Mutations at the interface of a nanobody and an Aspergillus Ecp2 domain protein

The target was an Ecp2 effector domain-containing protein from Aspergillus: MRLSLITLFAAPFAAMTSAHTVNCWGKALHPEKNDLETIIRYVNKRIAIAKEAGTWINEVIHPNSCVYIACVKDLAISVRACNIGKQTIRPSLQNVANTMNVILNDCTEEYDGKKVSGGVVDHPDGYQLIVQEDDTCKY

The starting binder was a nanobody (VHH): EVQLVESGGGLVQAGESLRLSCAASGSIANADYVGWYRQPPGKQREGVAAILIFGPKQYAESVKGRFAISKANAKNTVYLQMNSLRPEDTAVYYCKVDYDDVDYWGQGTQVTVSS

Co-folded model of the target and the binder:
């Protein structure tokens, strides 16, 4: 029956598109958990202020490029979203903030007497989120 | 305790410009954000423009291209340049500065735009 074929396409497609992959090591360089929490608070403020002004924020990420989601002077942490695909993507800042919380929830650990939280998420919407120690931020 | 004092409001004709100023009694260089809000007659207070510690300046859709927020850290002052004013811009305008989740508000300045 042709309804069975439609069901097959829906089930495999839905499962493939909802998965993300988390890697808590490698590129993370052990940013402090408290700094990631501060970044998430600032990003949430950006979202709230946009909502108070009746707008929303999308991050425009061109193919083979990265954008800084947050790179705040004096925090020694950065958050980037990178598009390794062939088409421009426009995830909402809320979607990206949810992905930062994946790192906070899944990648918090003890390192050298401190709580650290960093890593990489390959998001099904086509971006790679990178949370890492970074002392080069100027903003 | 930071005090904020707005100035520059008044009565203007549609199409004219005004520049609002907000003088802070403390440093705004390290504020988490500075912003302008407005309350039109009979309506809820709404966001107009903001500068946050990172990211692009944020504007309400209705004011994009007409209003510009800026700050002068050396003068501890936030500005709102309002060009091409319309009657629907009539409101009390408030500045707000946030330090570590503590909001400071000015008392507001009236802007009235007549036809």
């Amino acid at each position: 029956m042709r309804l069975s074929l439609i069901t097959l396409f829906a089930a495999p497609f839905a499962a493939m598109t909802s998965a993300h992959t988390v890697n808590c090591w490698g590129k993370a360089l052990h940013p402090e958990k408290n700094d990631l929490e501060t970044i998430i608070r600032y990003v949430n403020k950006r979202i709230a202020i946009a909502k108070e002004a009746g707008t929303w924020i999308n991050e425009v990420i061109h193919p083979n490029s990265c954008v800084y989601i947050a790179c705040v002077k004096d925090l020694a942490i950065s958050v980037r979203a990178c598009n390794i695909g062939k088409q421009t993507i426009r995830p909402s800042l809320q979607n990206v903030a949810n992905t930062m919380n994946v790192i906070l929830n899944d990648c918090t650990e003890e390192y050298d007497g401190k709580k650290v939280s960093g890593g990489v998420v390959d998001h099904p919407d086509g971006y790679q989120l990178i949370v890492q120690e970074d002392d080069t931020c100027k903003y | 305790e930071v005090q904020l004092v707005e100035s520059g409001g008044g009565l203007v004709q549609a199409g004219e410009s005004l520049r609002l100023s907000c003088a802070a009694s403390g440093s705004i260089a390290n504020a988490d954000y500075v912003g302008w809000y407005r309350q039109p007659p009979g309506k809820q207070r709404e966001g107009v423009a903001a500068i946050l510690i990172f990211g692009p300046k944020q504007y309400a859709e209705s004011v994009k291209g007409r209003f510009a927020i800026s700050k002068a850290n050396a003068k501890n002052t936030v500005y709102l340049q309002m060009n091409s004013l319309r009657p629907e811009d009539t409101a009390v305008y408030y500045c707000k500065v946030d330090y570590d989740d503590v909001d400071y508000w000015g008392q507001g300045t009236q802007v009235t735009v007549s036809s």

The site centred on a helix of the target bearing aromatic Y42, basic K45 and R46, aliphatic I49 and acidic E52, with adjoining loops and a strand from Y68 to V72. In the starting design, the binder's CDR2 lay against this helix, aspartates in CDR1 and CDR3 paired with target K45, and framework residues met target E52 and A53.

All structures and binding effects described here were computed, and none was measured. Residues are numbered sequentially along each chain, not by an antibody scheme. Each step mutated the binder, starting from the best design so far, and was compared with that design.

1. Y59D caused a large decrease in predicted affinity. Binder Y59, in CDR2, had only grazed target A53 and T55, yet the variant could not be placed reliably on the target. Such marginal contacts did not explain the loss.

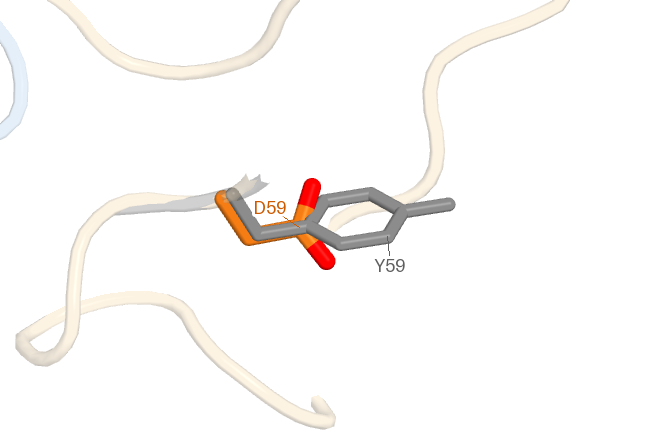
Y59D, with no target residue near enough to draw; close-ups show the old side chain in gray, the new one in orange and target residues in blue. These views use one predicted model apiece and draw its polar contacts as dashes; the text counts only contacts that most of the models share.

2. With D32N, predicted affinity decreased sharply. In CDR1, D32 had formed a salt bridge with target K45 while resting against and hydrogen bonding to target Y42. The variant had no dependable binding mode. Asparagine keeps the shape of aspartate but lacks its charge, suggesting that attraction to the lysine mattered in this design.

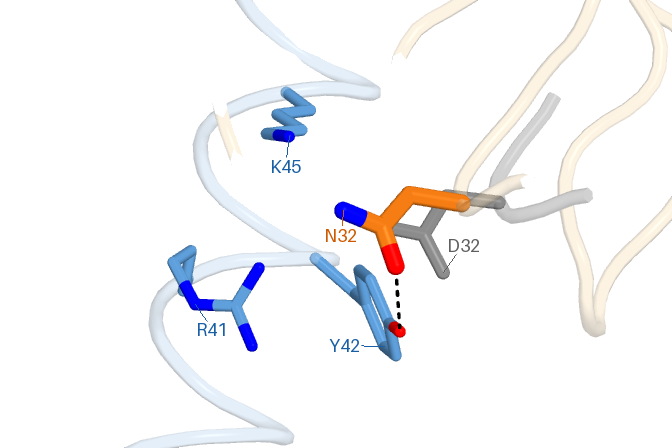
D32N with target R41, Y42 and K45.

3. Y33L/P56F/D101Y greatly decreased predicted affinity. Binder Y33 had lain against target I49, binder P56 had brushed target R46, and binder D101 had paired with target K45. The loss of a ring, the added bulk in CDR2 or the removal of a charge could each have contributed, and the new complex was too uncertain to interpret.

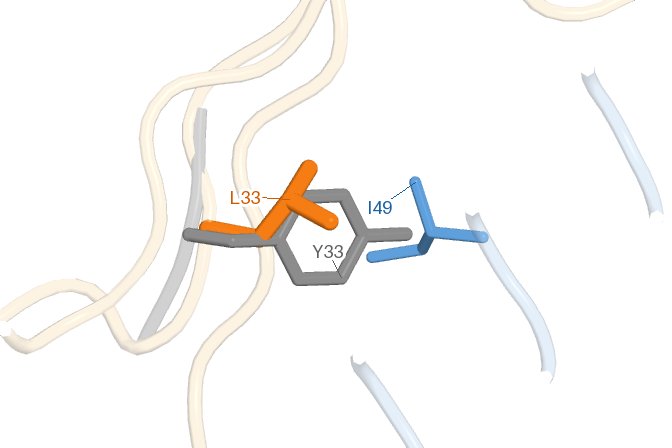
Y33L, laid onto the earlier design's pose, with target I49.

4. Y33F alone also produced a large decrease in predicted affinity, leaving the binder's placement unresolved. Phenylalanine retains the ring that had covered target I49 and lacks only the hydroxyl. That group therefore seemed to matter, although it had made no identified hydrogen bond to the target.

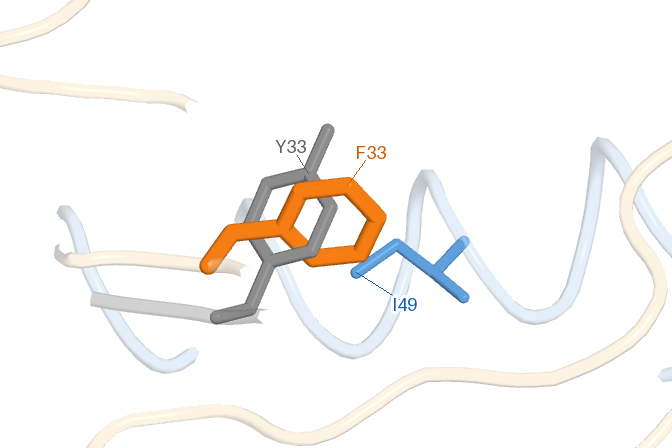
Y33F beside target I49.

5. Predicted affinity decreased steeply with P56Y/Q58V, and no reliable complex emerged. Binder Q58 had hydrogen bonded to the side chain and backbone of target R46, which a valine side chain cannot do. Replacing binder P56, at the edge of the same arginine, also removed a constraint on the CDR2 backbone. The two effects could not be separated.

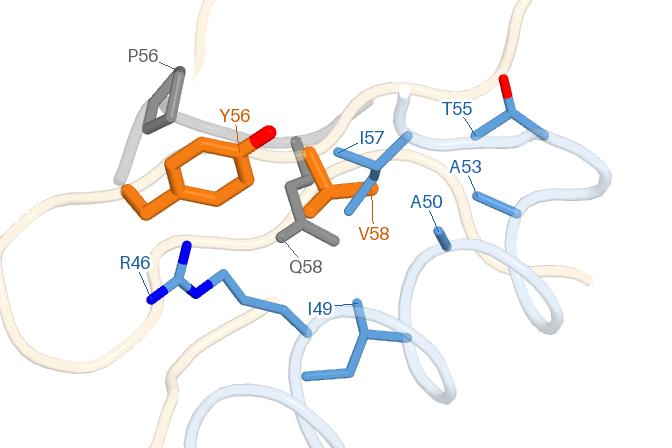
P56Y/Q58V with target residues including R46, I49 and A50.

6. Y33I/Y59F/D101R likewise gave a large decrease in predicted affinity, without a settled pose. The mutations removed the ring against target I49, trimmed a peripheral tyrosine and put a positive charge where an aspartate had paired with target K45. Repulsion was a plausible cause, but it was not tested alone. The starting sequence remained the best design so far.

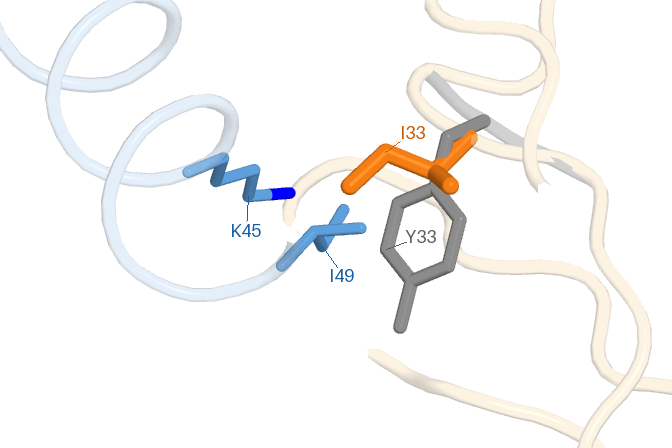
Y33I, overlaid on the earlier design's pose, with target K45 and I49.

7. L52F/F54Y/P56N brought a large increase in predicted affinity. Binder F52 kept the leucine's contacts with target K45, R46 and I49 and also reached Y42. Binder Y54 stayed against target Y42 and V72, gaining T38 while giving up V43, R46 and A70. Where proline had hardly engaged, binder N56 lay against target Y42 and R46 and hydrogen bonded to Y42 through both backbone and side chain. Elsewhere, binder K96 gained a salt bridge with target E52. Fuller enclosure of target Y42 may have underlain the gain, although no single mutation could be credited. All three were carried forward.

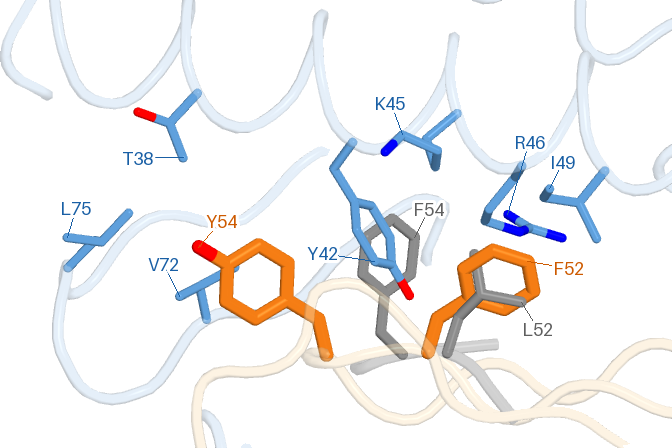
L52F/F54Y with target residues including T38, Y42, K45, R46, I49 and V72.

8. I53K/Y59D increased predicted affinity, and both mutations were kept. Binder K53 touched target Y42 more lightly than isoleucine had, and binder D59 only skirted target T55 and W56. The new hydrogen bonds lay elsewhere, from the backbone of binder Y54 to target Y42 and from binder N56 to the backbone of target I69, so CDR2 may have settled more favorably. Because Y59D had been harmful in step 1, its effect appeared to depend on the surrounding sequence.

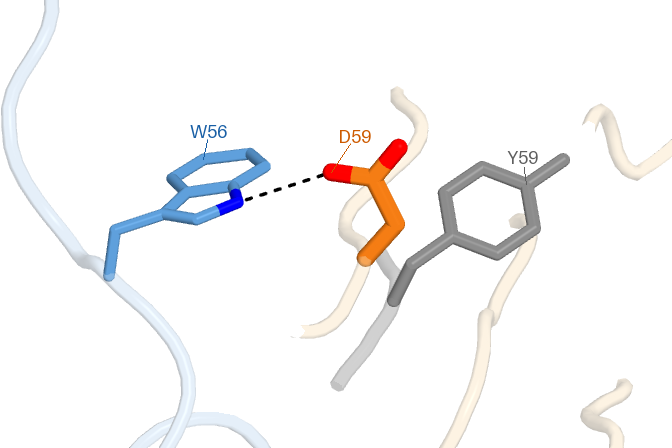
Y59D near target W56.

9. K96R left predicted affinity essentially unchanged. The arginine in CDR3 preserved the salt bridge with target E52, suggesting that either positive side chain could serve, while binder D32 lost its packing against target K45. The best design so far retained lysine.

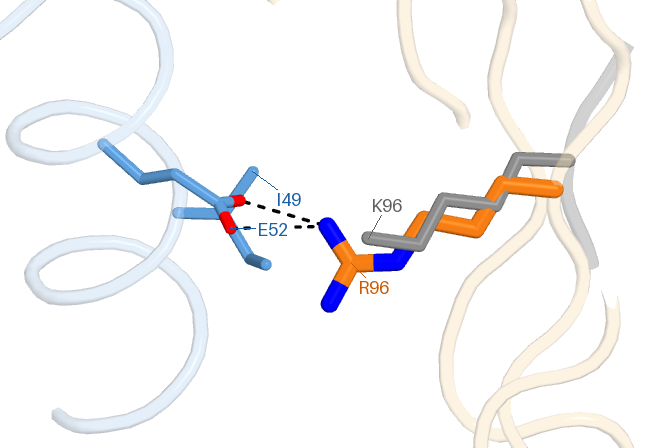
K96R with target I49 and E52.

10. Predicted affinity increased with F52Y, which was carried forward. The ring still lay against target Y42, R46 and I49, though no longer K45, and the tyrosine added a hydrogen bond to target W56. As the pose shifted, binder A50 met target W56, binder Y37 packed against target E52, and binder N56 hydrogen bonded to the backbone of target Y68. These gains apparently outweighed the loss of backbone hydrogen bonds from binder Y54 and N56 to target Y42, and of packing between binder D32 and target K45.

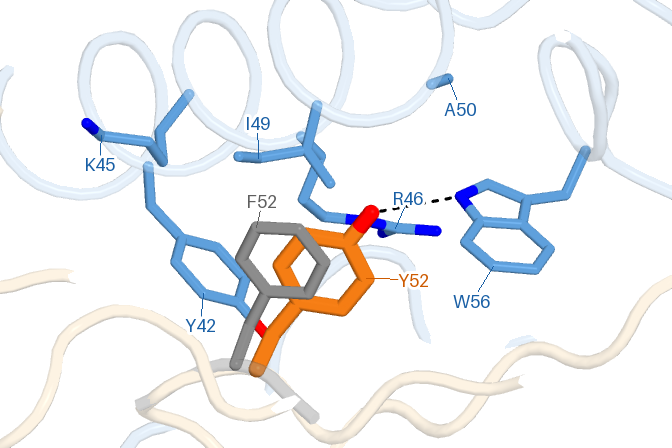
F52Y with target Y42, K45, R46, I49, A50 and W56.

11. A50Y decreased predicted affinity and was discarded. The small alanine had fitted against target W56, whereas tyrosine found no lasting contact. The binder shifted, and its framework Y37 lost its hold on target E52 and A53. New contacts, including binder K71 against target Y139, did not compensate. The ring was probably too large for the previous arrangement.

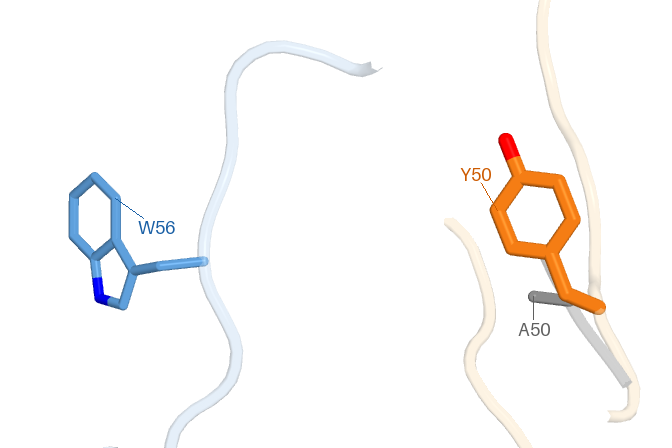
A50Y beside target W56.

12. After N56G, predicted affinity decreased greatly. The asparagine had hydrogen bonded to target Y42 and the backbone of Y68 while lying against Y42 and R46, thereby linking helix and strand. Glycine kept only a faint contact with target R46, and new framework contacts with target T55 did not offset the loss. The missing side chain was the likely cause, perhaps along with greater loop flexibility.

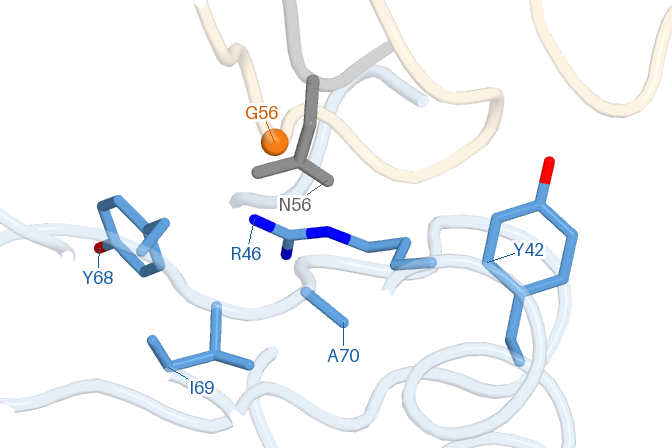
N56G with target Y42, R46, Y68, I69 and A70.

13. Y52R/N56L/D98S led to a large decrease in predicted affinity and no trustworthy pose. The binder gained a positive charge near target R46, lost the amide that linked helix and strand, and gave up the salt bridge from its D98 to target K45. Any of these could have been responsible.

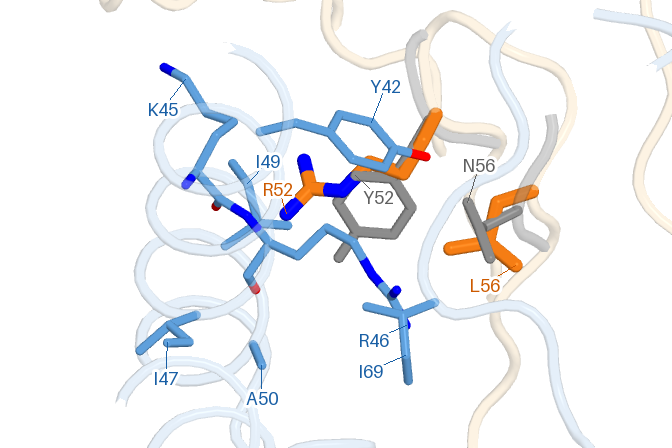
Y52R/N56L, laid onto the earlier design's pose, with target residues including Y42, R46, I49 and I69.

14. With G55Q/D101E, predicted affinity again decreased sharply, and the binding mode was undefined. Binder G55 had only brushed target Y42 and Y139, but glycine permits tight turns that glutamine may not. Glutamate retained the charge that had paired with target K45, on a longer side chain. Either loop shape or salt bridge geometry might have suffered.

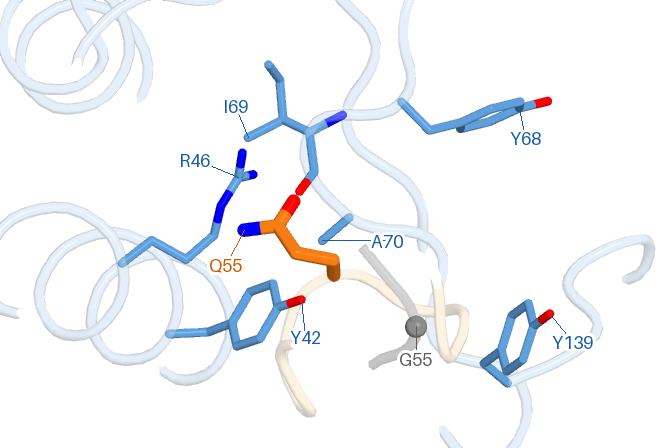
G55Q, overlaid on the earlier design's pose, with target residues including Y42, Y68 and Y139.

15. Y54P greatly decreased predicted affinity. The binder's tyrosine had rested on target Y42 and V72, and the proline variant could not be positioned with confidence. Proline removes the aromatic surface and restricts the backbone, so it may have disturbed both packing and the shape of CDR2.

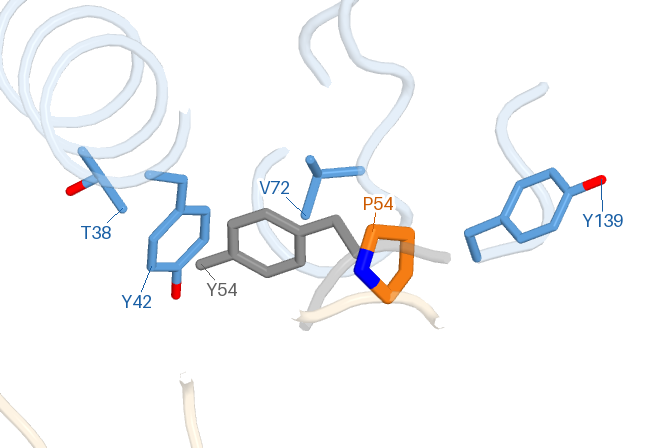
Y54P with target T38, Y42, V72 and Y139.

16. N56L/D98R resulted in a large decrease in predicted affinity, with no credible complex. Leucine resembles asparagine in size but cannot make its side-chain hydrogen bonds to target Y42 and Y68, while arginine reversed the charge facing target K45. The result agreed with step 12, although it isolated neither mutation.

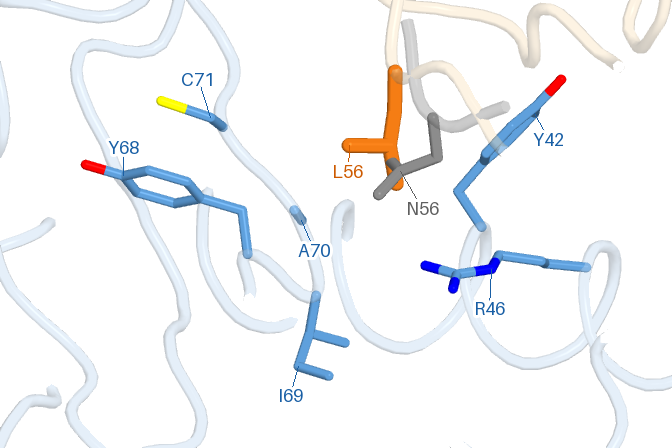
N56L with target Y42, R46 and Y68 to C71.

17. Y52L/D59Y, which restored two starting residues, decreased predicted affinity and was not kept. Binder L52 contacted target Y42, K45, R46 and I49 but lacked the hydrogen bond to W56, and binder Y59 stayed peripheral. The pose shifted, separating binder A50 from target W56 and moving the backbone hydrogen bond of binder G47 from target A53 back to E52. Together with step 10, this suggested that tyrosine at binder position 52 helped to set the pose, though position 59 may also have contributed.

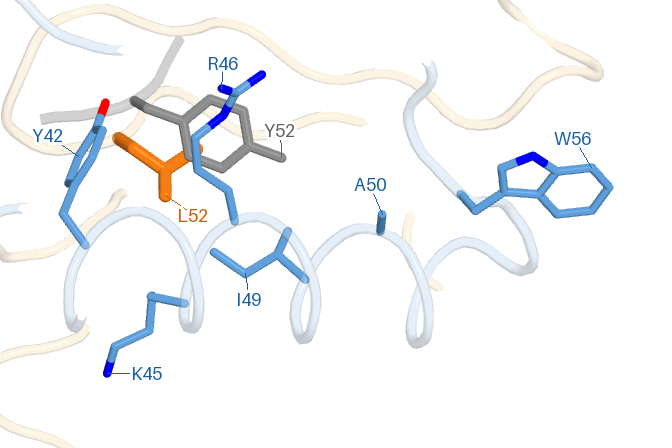
Y52L with target Y42, K45, R46, I49, A50 and W56.

The best design overall came from step 10. It carried L52Y/I53K/F54Y/P56N/Y59D, had a confidently modelled interface, and showed a large increase in predicted affinity over the start.

Its sequence was: EVQLVESGGGLVQAGESLRLSCAASGSIANADYVGWYRQPPGKQREGVAAIYKYGNKQDAESVKGRFAISKANAKNTVYLQMNSLRPEDTAVYYCKVDYDDVDYWGQGTQVTVSS

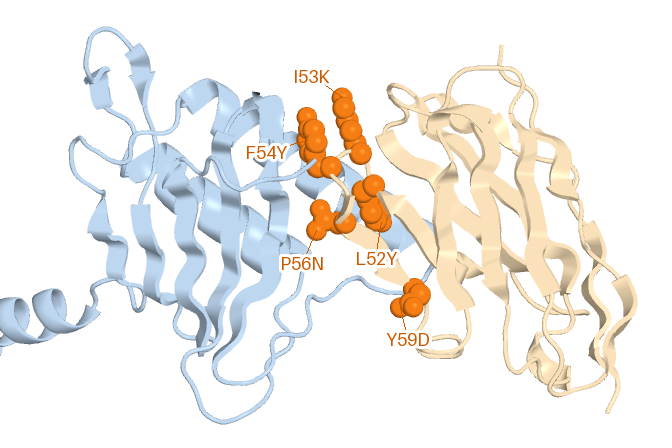
The whole final complex, with the target in pale blue, the binder in pale orange and side chains that differ from the start as orange spheres.

The predictions favored a binder whose CDR2 surrounded target Y42 with aromatic and hydrogen-bonding side chains. This meant tyrosine at position 52 to cover the helix and reach target W56, an aromatic ring at 54 against target Y42 and V72, and asparagine at 56 to link helix and strand. Small alanine at binder position 50 suited target W56, and tyrosine at 33 was preferred to phenylalanine over target I49. Around this core, the favored design matched the target's charges, with binder D98 and D101 facing K45, and a basic residue at 96 joining framework Y37 at target E52. The predictions argued against bulk at binder position 50, proline at 54, glycine at 56 and, in the starting design, loss of the charge at 32. Variants altering binder G55, Q58, D98 or D101 also fared poorly, but those positions were changed only in combination with others.